# Designing a minibinder against FlaF

The target is the flagellar biosynthesis regulatory protein FlaF.

Target sequence: MYQFSYAEIMEDGVADAKDRERQALTRSIELLTLARQEEGYTRQAIEALFYTRRVWIRLIEDLKQPENQLDAELRANLISIAIWILKECDRIRKRQSTNFQGIIDVTTIIRDGLK

Starting binder sequence: MSFSSYSAEEVLAKLFREGGGSFSSYKADLAKNGGDPEAYLKDYIEDLEEDDEDNDDIARFLRENIDDIAEFIGKFASSMSRSLDDIEEDEEDR

Folding the sequences together gives this model.
């Protein structure tokens, strides 16, 4: 019980970070889903792409850290996938793609794998 | 430690089953660079450096970390090649 505060703080901090990442990915999916329904280059699409790119950049920052506890092979694969997300967002912004669904599908799979 | 372990193969297998054709441009991107994830990353960074302002924060982050990220991905290039084969199998199943 005396060490309860250390374990509780560490578990809360870790759980909060995981929840924040999952929430950010869920928000990206929500915004992209709305943007997909609007068709074309809308203000919703701009906001969704901007938010999505910043979420995935933050994940790359976390994945590249030496202290990251995930397996190194998994981190490398996730970083490569993240770069694809950034490129696909750029393509949509440049009207070279409309593949909101691909970003949604990949983001959903990664979010669910972070459980 | 409350984190769950994840495997690269588990994540990529889910991408095959649930992503389907929506993920096909990832395979196309890597094919342009000979299936080399490191080359693919460096090519994207070069493209970002040619853009003026749209991706300033992203380009700065990637430029500052390009050697670390590229070396990291390069260590696992063979694993990525196997994952591409799995993606191709999913497309053939359609």
């Amino acid at each position: 019980m005396y060490q309860f505060s250390y374990a509780e703080i560490m578990e809360d901090g870790v759980a909060d970070a995981k929840d924040r990442e999952r929430q950010a990915l869920t928000r990206s999916i929500e915004l992209l889903t709305l943007a997909r329904q609007e068709e074309g280059y809308t203000r919703q699409a701009i906001e969704a792409l901007f938010y999505t790119r910043r979420v995935w950049i933050r994940l790359i920052e976390d994945l590249k850290q030496p202290e990251n506890q995930l397996d190194a092979e998994l981190r490398a694969n996730l970083i490569s996938i993240a770069i694809w997300i950034l490129k696909e967002c750029d393509r949509i912004r440049k009207r070279q793609s409309t593949n909101f669904q691909g970003i949604i599908d990949v983001t959903t799979i990664i979010r669910d794998g972070l459980k | 430690m409350s984190f769950s372990s994840y495997s690269a193969e588990e994540v990529l297998a889910k991408l095959f089953r649930e992503g389907g054709g929506s993920f096909s441009s990832y395979k196309a991107d890597l094919a342009k660079n000979g299936g080399d994830p490191e080359a693919y990353l460096k090519d994207y960074i070069e493209d970002l450096e040619e853009d003026d302002e749209d991706n300033d924060d992203i380009a700065r982050f990637l430029r500052e970390n390009i050697d670390d990220i590229a070396e990291f991905i390069g260590k696992f290039a063979s694993s990525m090649s196997r994952s591409l084969d799995d993606i191709e199998e999913d497309e053939e199943d359609r």

All structures and effects described here are predictions from computation, and none has been measured in an experiment.

## 1. Positions 26 and 44

Tryptophan in place of the binder's Tyr26, with aspartate in place of Tyr44, is predicted to impair binding. Tyr26 in helix 2 hydrogen-bonds to target Ser80 and lies against Trp84, while Tyr44 in helix 3 rests on target Leu86 and Lys87 and hydrogen-bonds to Asp90. The mutant cannot be placed reliably on the target, so the starting design remains the template, the best design so far.

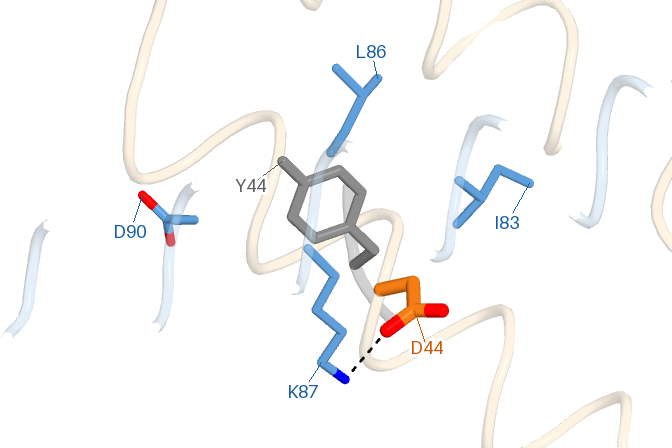
Aspartate in place of Tyr44 near Ile83, Leu86, Lys87 and Asp90, with the old side chain gray, the new one orange and target residues blue. The close-ups each come from a single predicted structure, whose polar contacts are dashed; the text counts only contacts that most of the models share.

## 2. Positions 25 and 48

With alanine in place of Ser25 and tyrosine in place of Leu48, predicted binding is weaker. Alanine lacks the hydroxyl that bonds to target Trp84 and Glu88, and tyrosine adds bulk in helix 3 where leucine only grazes target Asp90. No dependable complex emerges, and either substitution could be responsible.

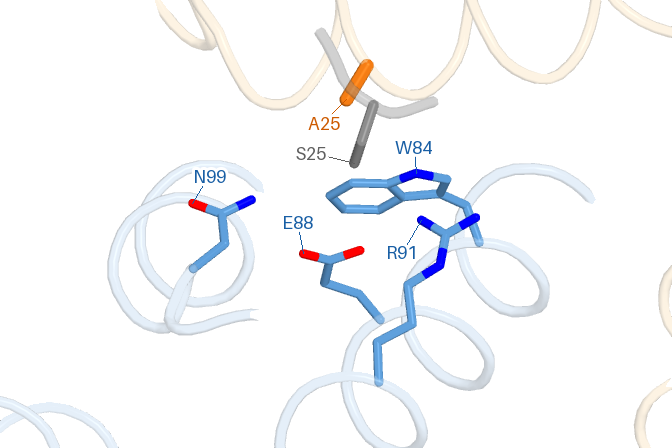
Alanine in place of Ser25, with target Trp84, Glu88, Arg91 and Asn99.

## 3. Position 23

Glutamate in place of Phe23 is expected to hurt. The phenylalanine, in helix 2, covers target Trp84 and Val106, and without it the binding mode is uncertain. A charged group is probably a poor partner for this nonpolar patch.

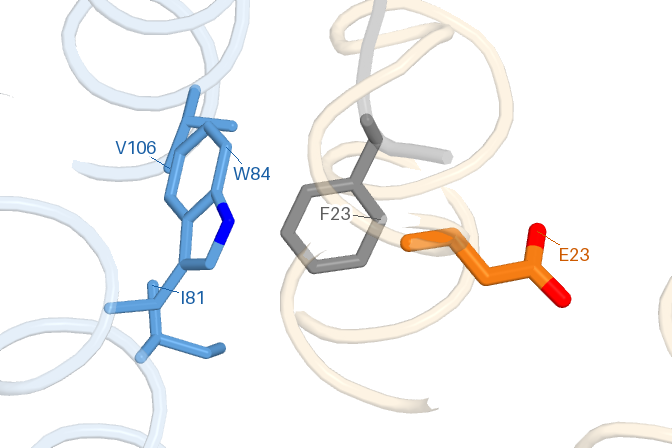
Glutamate in place of Phe23, laid onto the earlier design's pose, with target Ile81, Trp84 and Val106.

## 4. Position 29

The modelled interface deteriorates with serine in place of Asp29. This helix 2 aspartate forms a salt bridge with target Arg91, which a neutral serine cannot reproduce. That loss may explain why the mutant has no convincing position on the target.

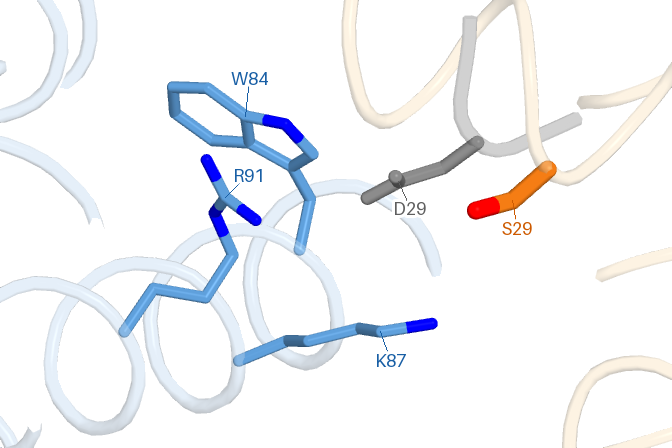
Serine in place of Asp29, with target Trp84, Lys87 and Arg91.

## 5. Position 44

Aspartate in place of Tyr44, now alone, is predicted to be damaging. The placement is again unreliable, so this substitution could account for mutant 1 by itself. It removes the ring lying on target Leu86 and Lys87, and probably trades a hydrogen bond to Asp90 for repulsion between two acids.

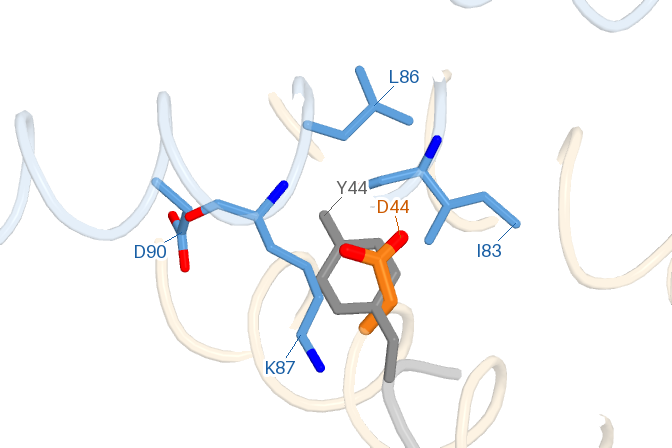
Aspartate in place of Tyr44, with target Ile83, Leu86, Lys87 and Asp90.

## 6. Position 75

Isoleucine in place of Lys75 is predicted to improve binding. The lysine in helix 4 has no lasting partner, whereas isoleucine settles against target Ala76, plausibly burying its small nonpolar surface. Elsewhere, binder Asp29 and Tyr44 gain polar contacts with target Lys87, and binder Asp54 meets target Phe50. This mutant becomes the template.

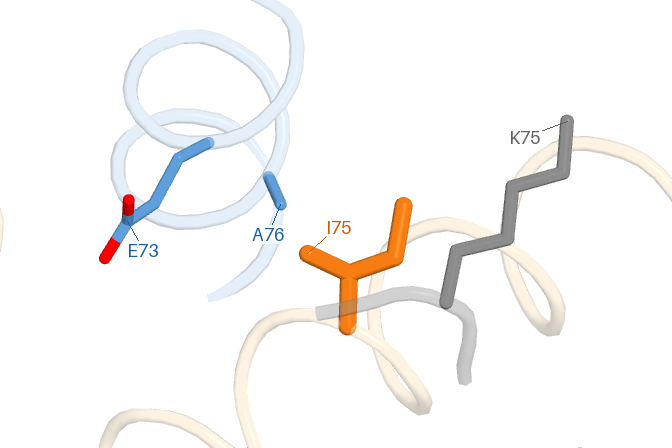
Isoleucine in place of Lys75, with target Glu73 and Ala76.

## 7. Position 54

Glutamate in place of Asp54 leaves predicted binding about the same. The longer loop side chain leaves target Phe50 and only brushes Arg53 and Arg93, suggesting that the Phe50 contact matters little. The template is unchanged.

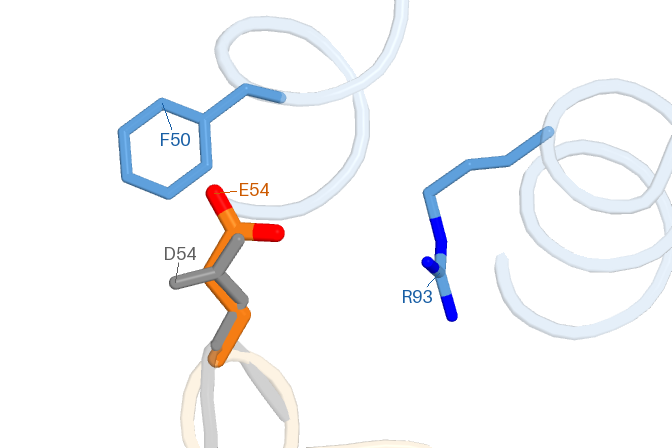
Glutamate in place of Asp54, with target Phe50 and Arg93.

## 8. Position 52

Glutamate in place of Asp52 is predicted to be tolerated, without benefit. This loop position loses its salt bridge to target Arg93, though the binder's neighbouring Glu53 now lies against that arginine and may compensate. The substitution is not carried forward.

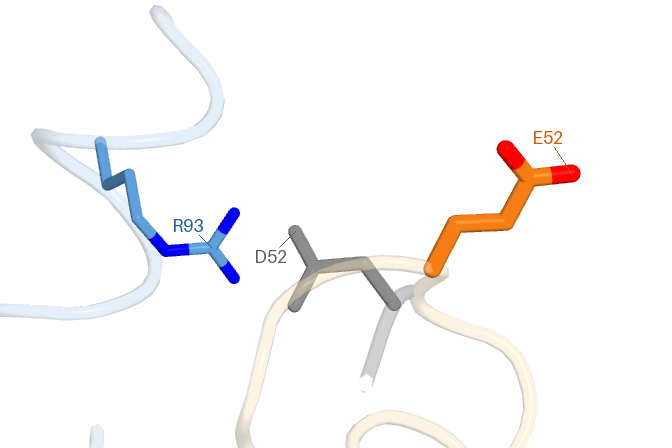
Glutamate in place of Asp52, with target Arg93.

## 9. Positions 3, 23 and 25

Tyrosine in place of Phe3, leucine in place of Phe23 and histidine in place of Ser25 together make little predicted difference. In the N-terminal loop, Tyr3 keeps the ring's contacts with target Leu70, Leu74, Leu78, Ile110 and Leu114. Leu23 lets go of target Trp84, and His25 loses a marginal contact with Arg91. Set beside mutant 3, this suggests that position 23 copes better with a smaller hydrophobe than with a charge. The template stays.

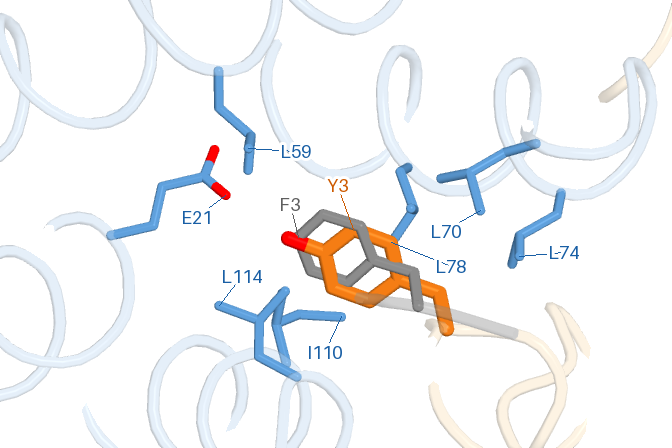
Tyrosine in place of Phe3, with target Glu21, Leu59, Leu70, Leu74, Leu78, Ile110 and Leu114.

## 10. Positions 29 and 72

Predicted binding is much weaker with threonine in place of Asp29 and isoleucine in place of Phe72. Threonine cannot keep the salt bridges to target Lys87 and Arg91, and isoleucine replaces a helix 4 ring spanning target Lys64, Arg75, Ala76 and Ile79. No trustworthy arrangement results. The lost charge echoes mutant 4, but the two effects cannot be separated.

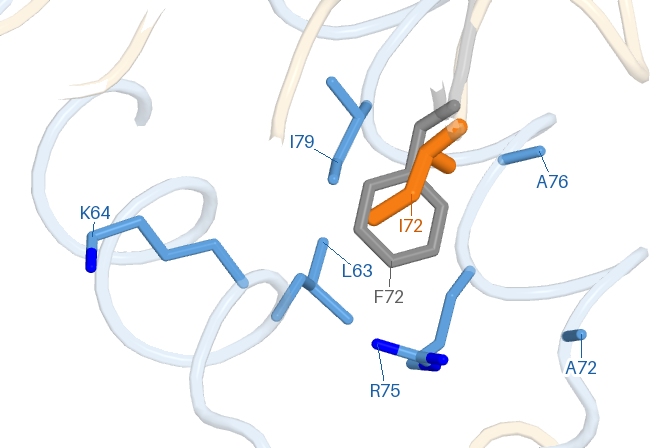
Isoleucine in place of Phe72, with target Leu63, Lys64, Ala72, Arg75, Ala76 and Ile79.

## 11. Position 69

Phenylalanine in place of Ile69 is expected to help greatly. From helix 4, isoleucine touches target Ile60 and Ile83; the ring keeps both and also reaches Ile79. It probably fills this hydrophobic surface more completely, outweighing losses elsewhere such as binder Asp52's salt bridge to target Arg93. This is the new template.

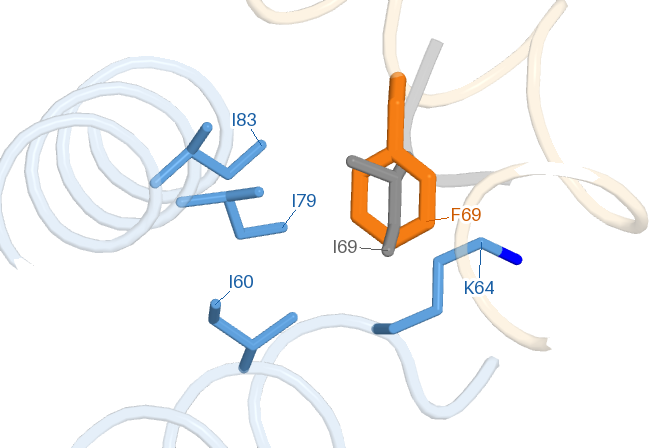
Phenylalanine in place of Ile69, with target Ile60, Lys64, Ile79 and Ile83.

## 12. Position 48

Phenylalanine in place of Leu48 is predicted to impair binding. Leucine hardly reaches target Asp90, but the ring presses on it, perhaps shielding the carboxylate from water without offering a polar partner. Binder Ala8 also parts from target Leu74, and binder Tyr26 loses its packing against target Ser80.

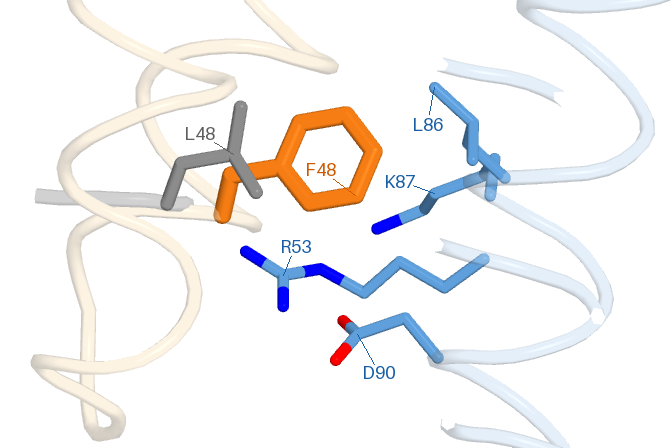
Phenylalanine in place of Leu48, with target Arg53, Leu86, Lys87 and Asp90.

## 13. Positions 41 and 76

Asparagine in place of Leu41, with leucine in place of Phe76, is predicted to be very damaging. Leu41 in helix 3 only skims target Ile83, while Phe76 in helix 4 covers target Asn77, Ser80 and Ile81. The mutant's placement is unresolved. Either the smaller side chain at 76 or the added polarity at 41 could be at fault.

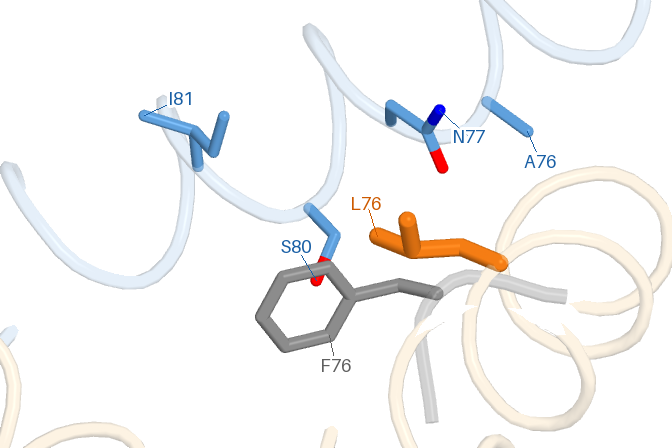
Leucine in place of Phe76, with target Ala76, Asn77, Ser80 and Ile81.

## 14. Positions 11, 20 and 61

With leucine in place of each of Val11, Gly20 and Phe61, the modelled interface improves. In helix 1, Leu11 keeps valine's contact with target Gly113 and extends to Leu74 and Ile109. In helix 4, Leu61 stays on target Lys64 but exchanges Glu61 for the nonpolar Ile60. Position 20 makes no persistent target contact before or after. Better hydrophobic matching is a plausible cause, though no single substitution can be credited. All three enter the template.

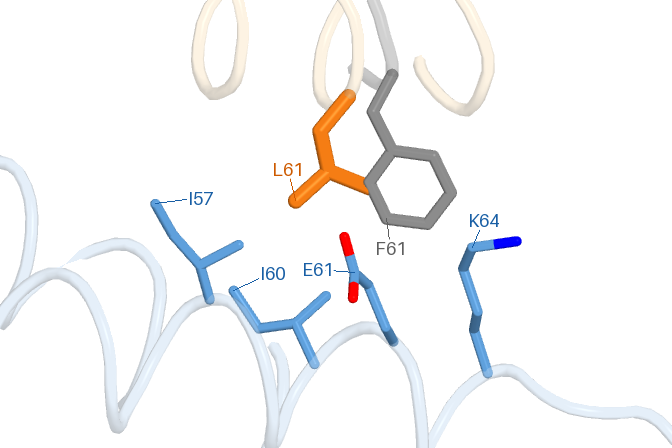
Leucine in place of Phe61, with target Ile57, Ile60, Glu61 and Lys64.

## 15. Position 26

Tryptophan in place of Tyr26 is predicted to be neutral. The larger ring stays on target Trp84 but gives up both packing and a backbone hydrogen bond at Ser80. Aromatic contact with Trp84 may be enough here, which fits aspartate being the problem in mutant 1. The template keeps tyrosine.

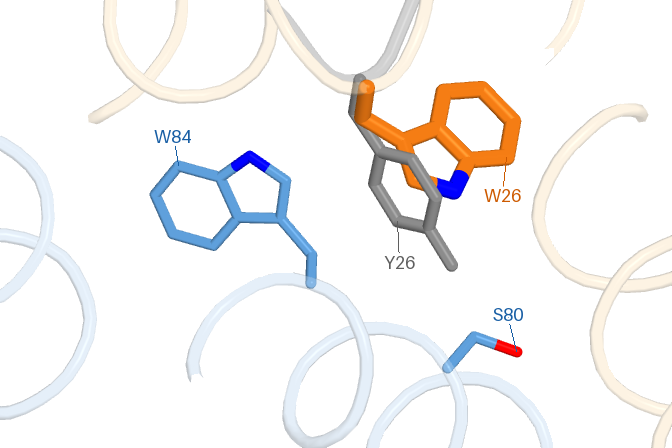
Tryptophan in place of Tyr26, with target Ser80 and Trp84.

## 16. Positions 19 and 22

Predicted binding is stronger with arginine in place of Gly19 and aspartate in place of Ser22. The loop glycine scarcely meets target Val106 and Ile109; arginine lies along Gly102, Asp105 and Val106, forming a salt bridge with Asp105 and a hydrogen bond with Asn99. In helix 2, Asp22 stays on target Trp84, leaves Gly102 and also bonds to Asn99. This polar network probably outweighs the lost hydrogen bonds from binder Ser25 to target Trp84 and Glu88. The pair joins the template.

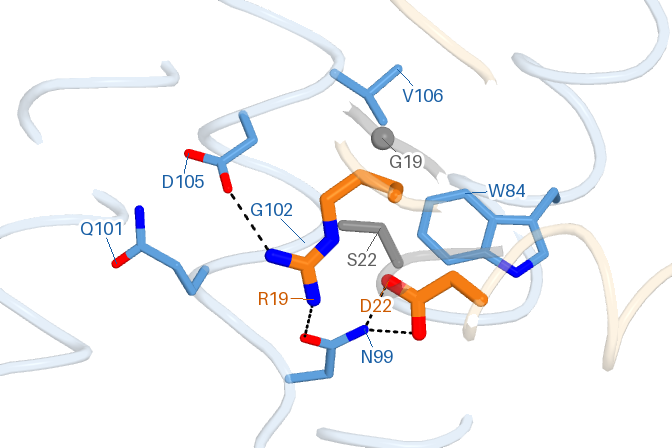
Arginine in place of Gly19 and aspartate in place of Ser22, with target Trp84, Asn99, Gln101, Gly102, Asp105 and Val106.

## 17. Position 48

On this template, phenylalanine in place of Leu48 is expected to hurt. Leucine has no regular target contact, while the ring lies on target Lys87 and Asp90, and binder Arg19 loses target Asn99 and Gly102. As in mutant 12, an aromatic ring beside these charges seems to cost contacts elsewhere.

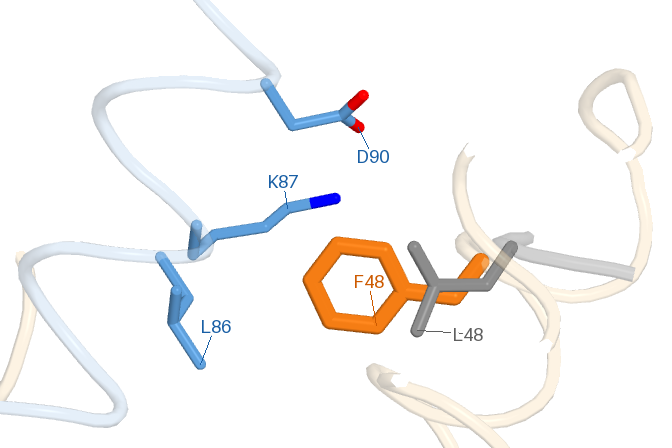
Phenylalanine in place of Leu48, with target Leu86, Lys87 and Asp90.

## 18. Positions 65 and 73

The modelled interface deteriorates sharply with tryptophan in place of Asn65 and tyrosine in place of Ile73, both in helix 4. Trp65 rests on target Lys64, as asparagine does. Ile73 sits against target Ser80 and bonds to it through the backbone, whereas Tyr73 makes only glancing contact. Crowding is possible, but neither substitution is tested alone.

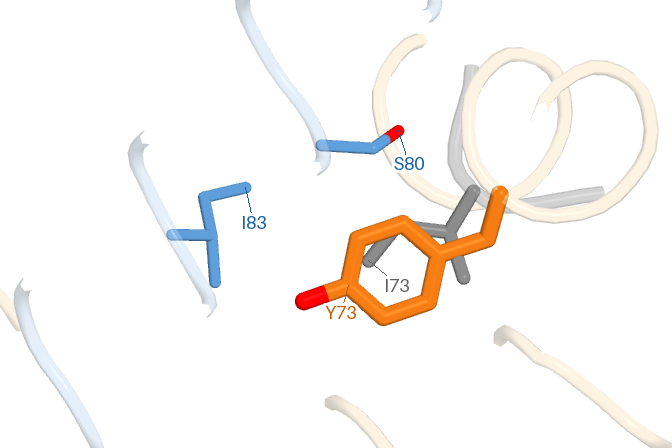
Tyrosine in place of Ile73, with target Ser80 and Ile83.

## 19. Positions 2 and 68

Asparagine in place of Ser2, with phenylalanine in place of Asp68, is predicted to impair binding. Asn2 keeps the backbone hydrogen bond to target Lys115 but loses the packing. In helix 4, Phe68 reaches target Lys64 and Ile79, where aspartate has no stable partner. These local changes do not clearly explain the result, although binder Leu12, Arg19 and Leu41 lose contact with target Leu74, Val106 and Ile83, respectively.

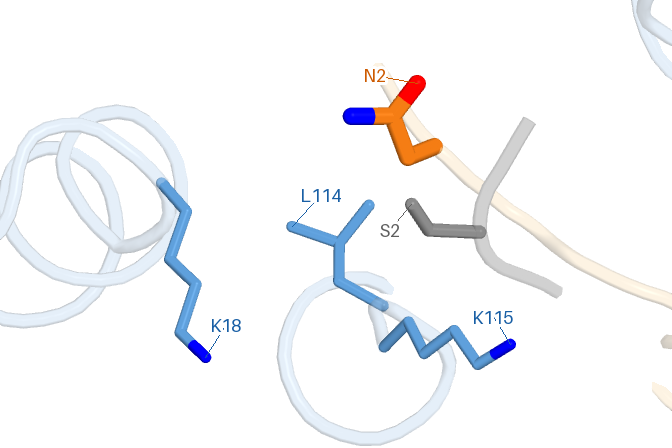
Asparagine in place of Ser2, with target Lys18, Leu114 and Lys115.

## What the predictions favor

The best design is mutant 16, which carries Leu11, Arg19, Leu20, Asp22, Leu61, Phe69 and Ile75. Its interface is modelled with confidence, and its predicted binding is much stronger than that of the starting design.

Final binder sequence: MSFSSYSAEELLAKLFRERLGDFSSYKADLAKNGGDPEAYLKDYIEDLEEDDEDNDDIARLLRENIDDFAEFIGIFASSMSRSLDDIEEDEEDR

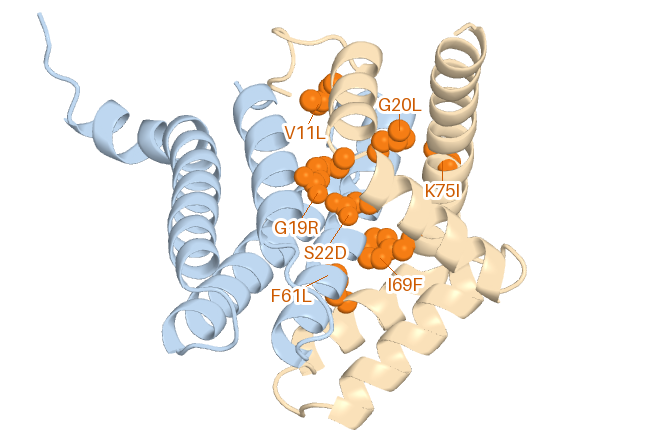
The whole final complex, with the target pale blue, the binder pale orange and side chains that differ from the start as orange spheres.

The predictions favor hydrophobic coverage by binder helix 4: an aromatic ring at 69 against target Ile60, Ile79 and Ile83, and a nonpolar side chain at 75 against target Ala76. Phe72, Ile73 and Phe76 seem worth retaining, though each is altered only alongside another substitution. Binder Phe3, Leu11 and Leu15 cover a second nonpolar surface that includes target Leu74, Ile109 and Leu114.

Near target Trp84, the models prefer a hydrophobe at binder position 23 and accept either tyrosine or tryptophan at 26. They favor tyrosine at 44 beside target Lys87, and Arg19 with Asp22 facing target Asn99 and Asp105. Aspartate at 29 is also preferred, although its salt bridges are absent from the final model.

The predictions argue against acids at binder positions 23 and 44, and against aromatic bulk at 48, where added contact with target Asp90 comes with weaker predicted binding.